User: This site asks a binder to satisfy the backbone hydrogen bonds of an exposed strand while covering greasy side chains bordered by acids. The target is a bacterial HPA2-like acetyltransferase: MQVKKFSEAELVALLENPNNPIFVFELEGQVVGHLFCELSTATGDVLEPVKTLFIDDLCVANSARSQKIGEQLYEFALSYAKEQGCHNLTLDVWADNAGAVRFYERQGMKPQKFRMEQIIE

The starting minibinder has 83 residues: DSDKYQRILAIFRDPDTGKLLVATVTVSDDGVTVSLRDLKGNGDVKDYEVEAFLNEDGTAVIVIVRNKETNTEQTFTLPLLKQ

In silico complex, binder last:
């Protein structure tokens, strides 16, 4: 694996919080993808504490697209969240990115909330 | 096959020292190996010990990174990709 594919400044910024680990995956000497994660616990609200694994980025290398690597990285994230005692696994996806929406729905994800907007011309 | 393997790089910060670390775990039919390095590439990690081993059912690698100076450790349970 080659950490050198990511700029040091980019990685330092992403690791500002110690709960933001980065995982890079390599099979047979080839990088197949990465996960940028954030572990958090919601506290200070009237609600009970909730531990969440947030996927900041799930990326599959172009050379590995045909091998269902995306599903496997998602399964990795889900298992990692379970081992960390998380209540849920979450991420953000743009509403008009239909491919990503379909992918995550196939994994069993459902919308948690919507961010509504009106563009001001 | 001795050339079949997977590798996981866990990139993280030691919260006690602020040092940015890379643990490289390699899992193959020959077993598990792990190494630790400074992300920036010019620091040393002689104050750290690292070990890695498969969990009992072989579904994950447990990685322990210990800071010998502060006598603290971090543990990662890294599920393996299915092959």
């Amino acid at each position: 694996m080659q950490v050198k594919k990511f700029s040091e400044a980019e990685l330092v910024a992403l690791l500002e919080n110690p709960n933001n680990p980065i995982f890079v995956f390599e099979l047979e000497g080839q990088v197949v993808g990465h996960l940028f994660c954030e572990l958090s616990t919601a506290t200070g609200d009237v609600l009970e504490p909730v531990k969440t694994l947030f996927i900041d980025d799930l990326c599959v290398a172009n050379s590995a697209r045909s091998q269902k690597i995306g599903e496997q990285l998602y399964e990795f994230a889900l298992s990692y969240a379970k081992e960390q005692g998380c209540h849920n696994l979450t991420l953000d996806v743009w509403a008009d990115n239909a491919g990503a929406v379909r992918f995550y729905e196939r994994q069993g994800m459902k919308p948690q909330k919507f961010r509504m907007e009106q563009i001001i011309e | 096959d001795s050339d079949k393997y997977q590798r996981i790089l866990a990139i993280f910060r030691d919260p006690d020292t602020g040092k940015l670390l890379v643990a490289t775990v390699t899992v193959s039919d020959d077993g598990v190996t792990v190494s630790l390095r400074d992300l920036k590439g010019n620091g040393d990690v002689k104050d750290y010990e690292v070990e890695a081993f498969l969990n009992e059912d072989g579904t994950a690698v447990i990685v322990i990174v210990r800071n010998k100076e502060t006598n603290t450790e971090q543990t990662f349970t890294l599920p393996l990709l299915k092959q």

How do they meet?

Expert: The binder's first strand pairs with target I22, V24 and E26, while its last strand and tail lie against the target helix bearing Q72, F76 and E83. All structures and binding outcomes here are computed, not measured. Residues are the binder's unless I call them the target's.

User: Give me a call on R7Q: keep, cut, or indifferent?

Expert: Cut; predicted binding worsens. Glutamine retains the backbone hydrogen bond to target E26 but loses arginine's packing and salt bridge, suggesting that a long, positive side chain suits this acid.

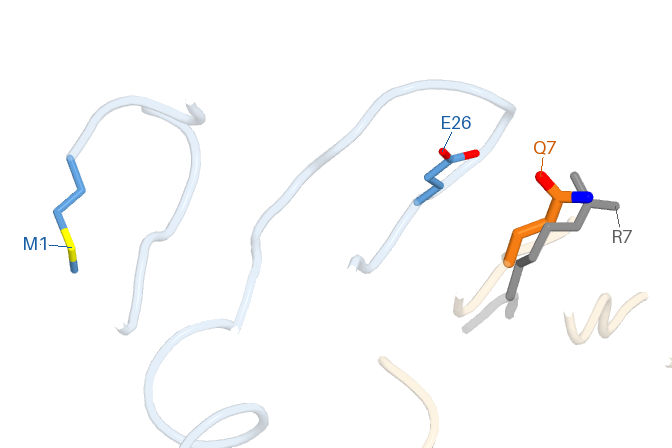
R7Q beside target M1 and E26, with the old side chain gray, the new one orange and target residues blue. Dashes in these pictures mark polar contacts in a single prediction; the text counts only contacts that most of the models share.

User: Does A10M loosen the binder's hold?

Expert: No, the predicted hold becomes firmer, and this candidate becomes the working design. Both residues touch target F23, but methionine may fill the space better. P79 and L81 also pick up target F25 and I69, respectively, although R7's salt bridge goes.

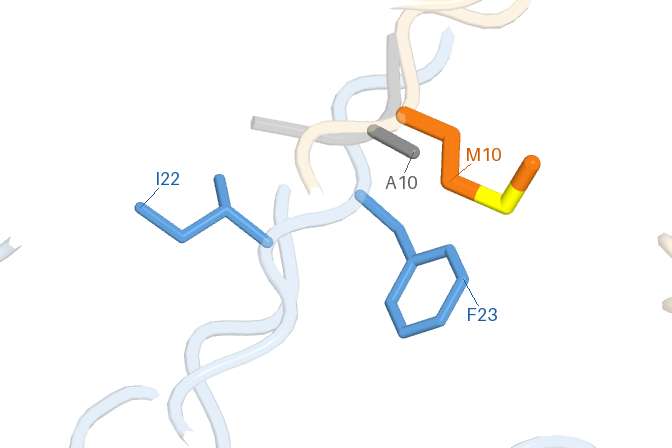
A10M beside target I22 and F23.

User: I need something at least as good as the working design. Does L9S clear that bar?

Expert: No, it is predicted to fall short. Serine keeps the backbone bond to target V24 and adds a hydrogen bond to target E26, but the binder shifts and Y5 loses target E28.

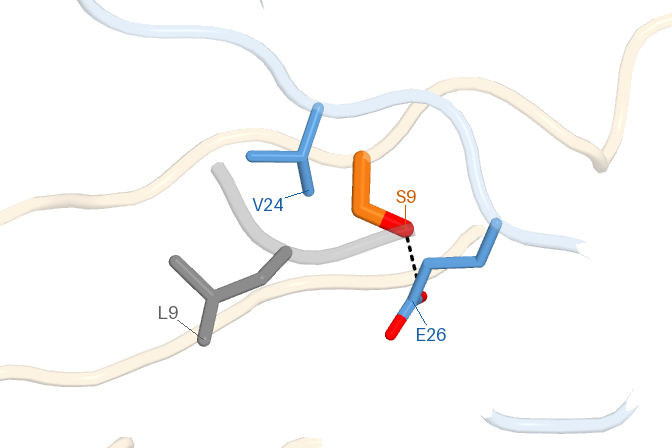
L9S beside target V24 and E26.

User: Is F12R expected to enhance or reduce affinity?

Expert: It is expected to reduce it sharply. F12 has no consistent target contact and the candidate cannot be placed reliably, so contacts offer no explanation.

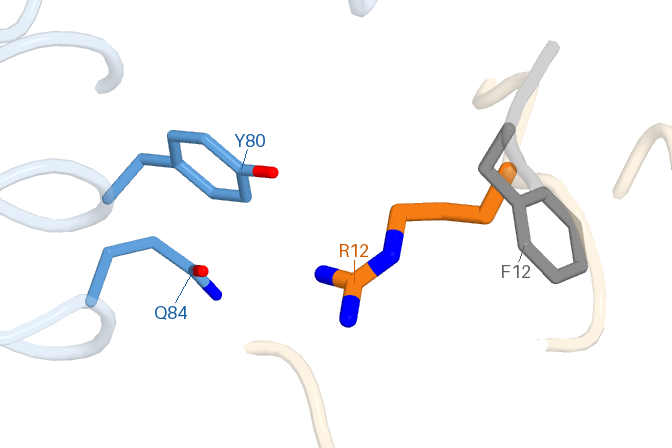
F12R with target Y80 and Q84.

User: Report the expected outcome of R13Y.

Expert: Binding is likely impaired. Tyrosine still rests on target P18, but arginine's hydrogen bonds to the backbone of target L15 and P18 disappear, which probably explains the cost.

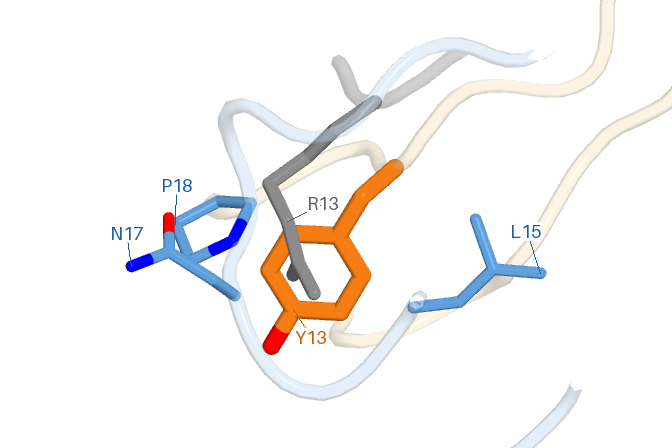
R13Y near target L15, N17 and P18.

User: Say whether combining Y5R, Q6R, L39F and L81R raises binding.

Expert: It doesn't; predicted binding falls steeply. F39 gains target E8 and L11, but the binder shifts and positions 5 and 6 lose packing. R81 abandons leucine's contacts with target F25, L27 and I69. Charge plausibly suits that greasy patch poorly, though no mutation is isolated.

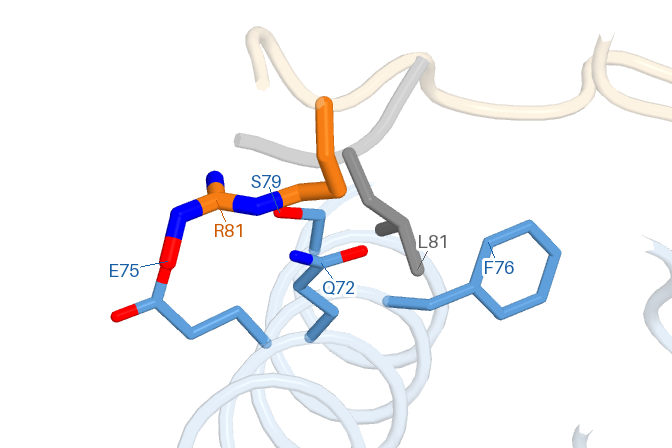
L81R near target Q72, E75, F76 and S79, with the old binder overlaid on the new pose.

User: Keep, cut, or indifferent on K4Q, R7E and F76L together?

Expert: Cut; modelled binding is far worse. Position 4 still only grazes target E28, E7 puts a negative charge beside target E26, and L76 loses phenylalanine's contact with target Y80. Repulsion may contribute.

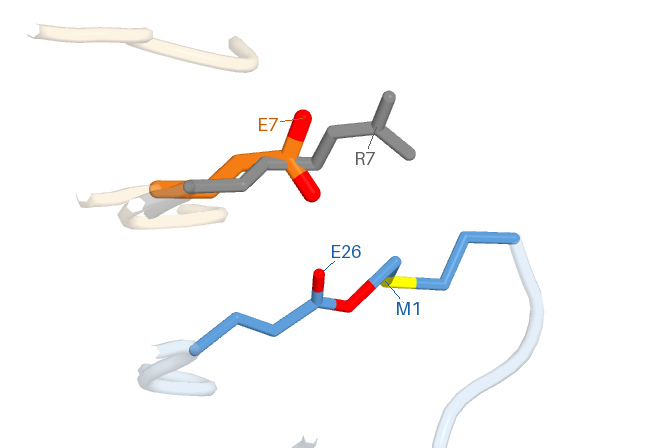
R7E beside target M1 and E26.

User: Does R13F weaken the hold?

Expert: Yes, the predicted hold is reduced. The ring lies against target E16, N17 and P18, but that packing apparently cannot replace arginine's hydrogen bonds.

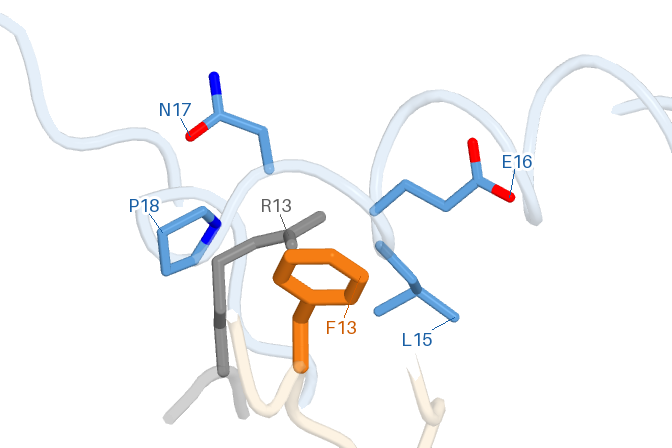
R13F near target L15, E16, N17 and P18.

User: Does a candidate with K4D, R13S, L81I and Q83N at least match the working design?

Expert: No, it is predicted to fall far short. D4 brings like charge to target E28, S13 loses the bonds to the target backbone, I81 misses target I69, and N83 lets go of target L27 and I69. Any of these could matter.

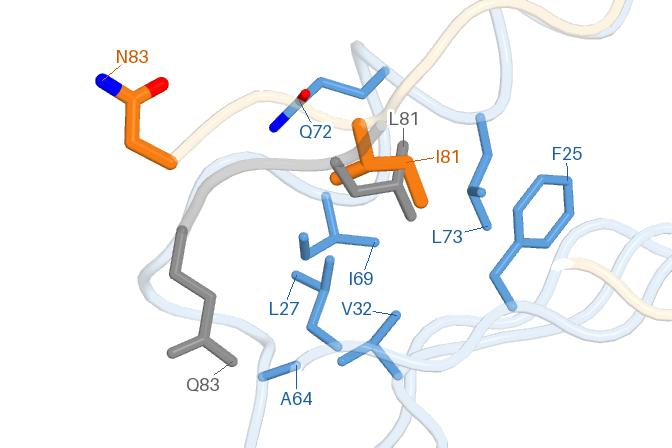
L81I and Q83N among target F25, L27, I69 and Q72.

User: Should F76Y enhance affinity or reduce it?

Expert: The expectation is a reduction. Phenylalanine packs against target Y80, whereas tyrosine finds no lasting partner. Its added hydroxyl may fit poorly here.

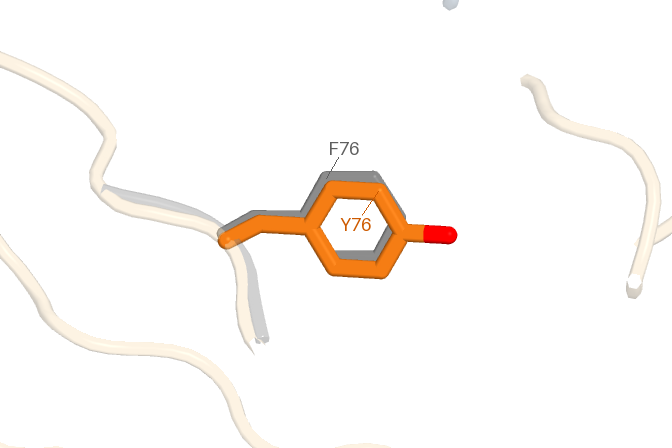
F76Y, with the old binder overlaid on the new pose and no target residue near enough to draw.

User: What is the expected result of Y5K, K46E and F76L?

Expert: Binding is likely improved, and all three enter the working design. K5 keeps backbone pairing with target E28 without tyrosine's packing, position 46 stays off the interface, and L76 gives up target Y80. Meanwhile, T77 gains hydrogen bonds to target E83 and R7 regains its salt bridge. These may outweigh the losses, but no single mutation earns the credit.

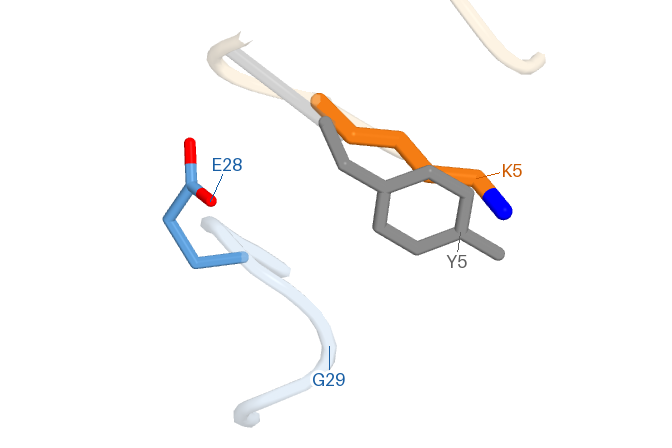
Y5K beside target E28 and G29.

User: Does M10L raise binding?

Expert: It doesn't; it greatly lowers predicted binding. Methionine now spans target F23 and Y80, while leucine touches only target F23. A longer, unbranched chain seems necessary to reach both rings.

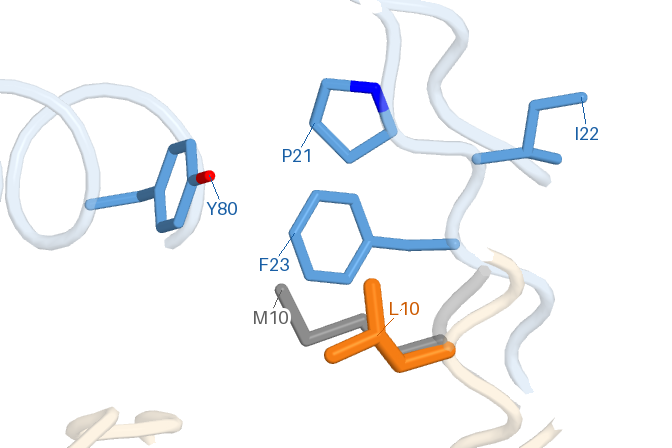
M10L among target P21, I22, F23 and Y80.

User: What is your call on K5D, L9M, L81A and Q83E?

Expert: Cut; predicted binding worsens greatly, with no dependable placement. Alanine could forfeit L81's packing on target F25, L27 and Q72, and D5 could repel target E28, but both ideas rest on the old contacts.

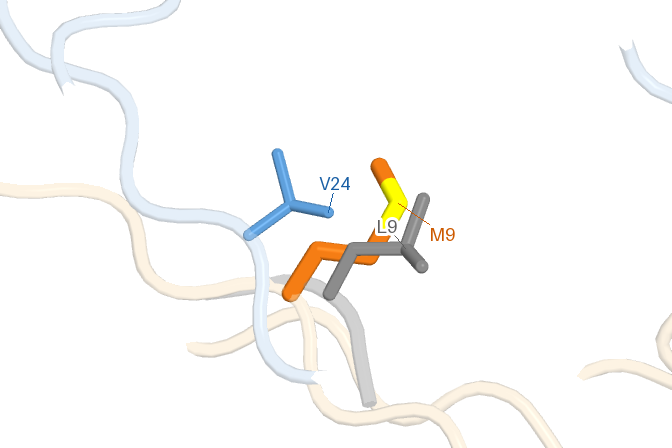
L9M beside target V24.

User: Do L9S, F12R and A23I together reduce the hold?

Expert: Yes, the modelled hold is much weaker. S9 preserves the backbone bond to target V24, and positions 12 and 23 make no stable target contact before or after. The contacts leave this drop unexplained.

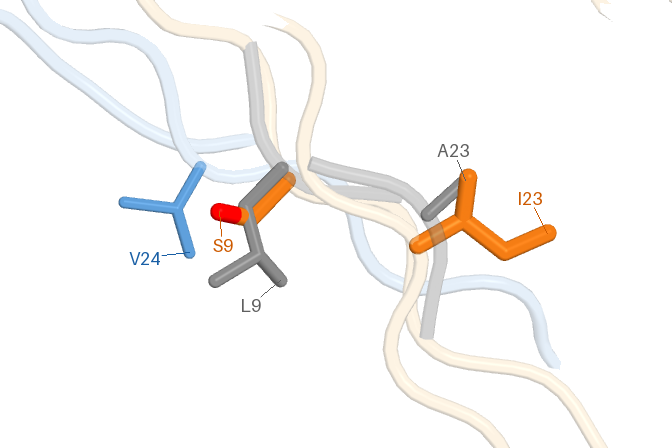
L9S and A23I with target V24.

User: Is a candidate with R7Y, I11E, L39W and P79F as good as the working design?

Expert: No, it falls far short in the prediction, and its placement is uncertain. It removes the charge paired with target E26 and puts an acid where I11 meets target L11, L15 and I22. It also enlarges the lightly engaged L39 and replaces the proline against target F76 and S79. These effects cannot be separated.

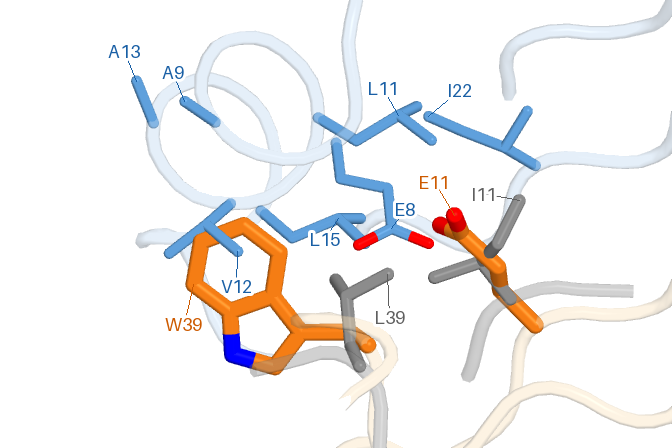
I11E and L39W overlaid on the earlier pose, near target E8, L11, V12, L15 and I22.

User: Are I11A, L76F and P79E together enhancing or reducing?

Expert: They are expected to reduce affinity heavily, and no trustworthy complex emerges. Position 76 merely regains its original residue, so I suspect lost nonpolar packing at 11 and 79.

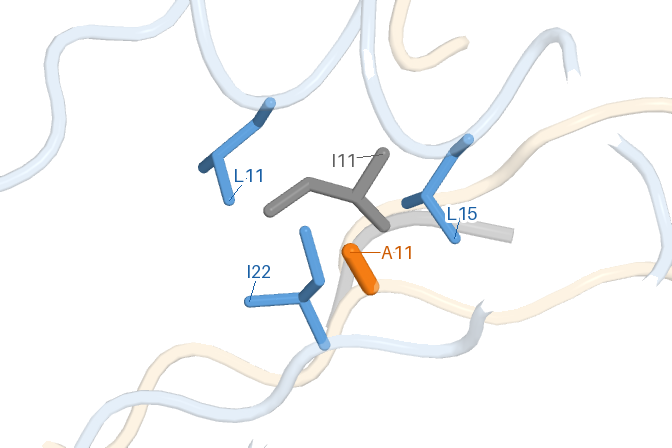
I11A beside target L11, L15 and I22.

User: Report the expectation for Q6L, L9G, L20G and L80Q.

Expert: Binding is likely comparable, so the working design stays. In a shifted pose, L6 keeps target L27 and adds target Q72, while G9 still pairs with target V24. G20 loses target L15, and Q80 loses a glancing contact. Gains and losses may cancel.

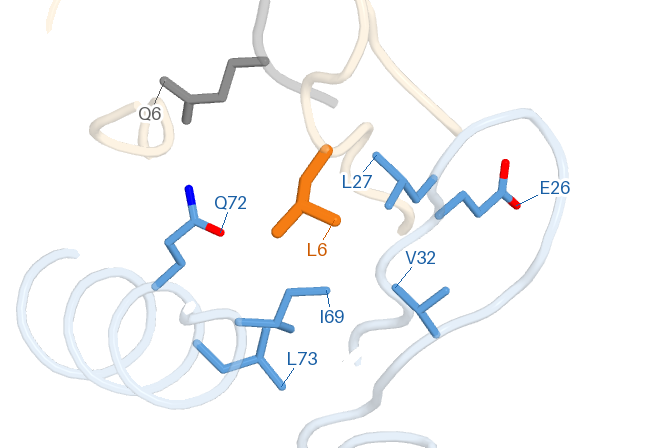
Q6L near target E26, L27 and Q72, with the old binder overlaid on the new pose.

User: Say whether L9S, F12R, A23I and K40D together raise binding.

Expert: They do in the prediction, and all four are carried forward. S9 still pairs with target V24, and I23 remains off the interface. R12 now hydrogen-bonds to the backbone of target P18 and leans on target P21, while R13 gains target E16.

Only K40D separates this candidate from the much poorer triple mutant, so it makes the difference in this setting. Yet it trades packing on target V12 for like charge near target E16. Its benefit may be indirect, through repositioning the arginines.

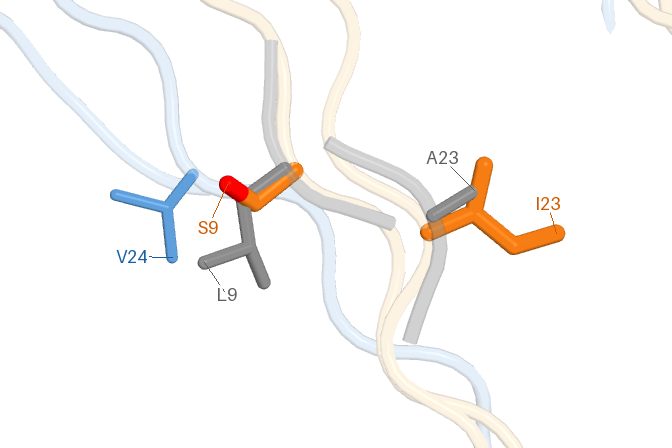
L9S and A23I with target V24.

User: Keep, cut, or indifferent on Q83R?

Expert: Indifferent; predicted binding is flat, and glutamine stays. It brushes target L27 and Q67, and arginine's closer packing on target L27 apparently adds little.

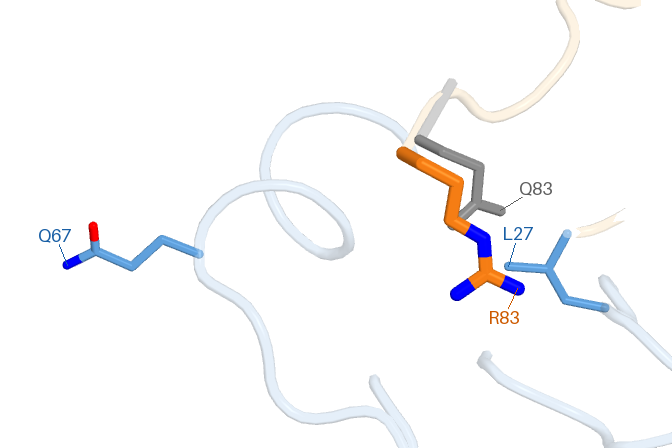
Q83R beside target L27 and Q67.

User: Which design is best overall?

Expert: The one carrying Y5K, L9S, A10M, F12R, A23I, K40D, K46E and F76L. It has a confidently modelled interface and is predicted to bind far better than the start: DSDKKQRISMIRRDPDTGKLLVITVTVSDDGVTVSLRDLDGNGDVEDYEVEAFLNEDGTAVIVIVRNKETNTEQTLTLPLLKQ

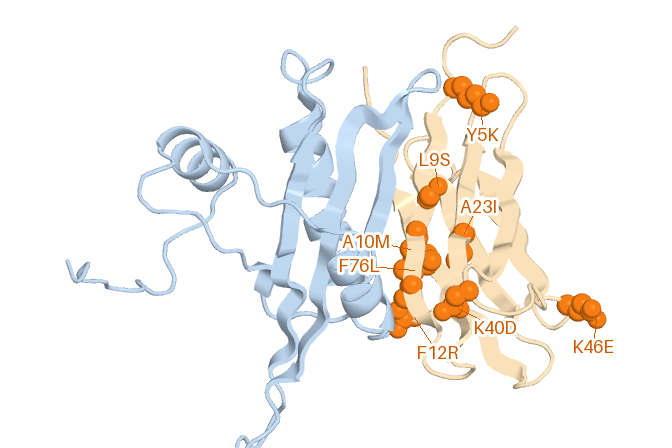
The final complex, with the target pale blue, the binder pale orange and side chains changed from the start as orange spheres.

User: What does this target want from a binder?

Expert: The predictions favor backbone pairing from positions 5, 7, 9 and 11 to target E28, E26, V24 and I22, respectively, backed by nonpolar packing. Methionine at 10 bridges target F23 and Y80, I8 covers target F25 and F76, and I11 meets target L15 and I22. P79 rests on target F76, and L81 on target F25 and L27. Position 10 has support from single mutations, whereas 11, 79 and 81 change only in groups and 8 is untested.

Around that core, they favor arginine at 7 beside target E26, arginine at 13 donating hydrogen bonds to the target backbone, and T77 bonding to target E83. They disfavor leucine at 10, aromatic rings at 13, tyrosine at 76 and, less certainly, acids facing target E26 and E28 or charges at 11, 79 and 81. Context matters too: S9 and R12 each lower predicted binding alone, and are favored only in the combination that includes D40.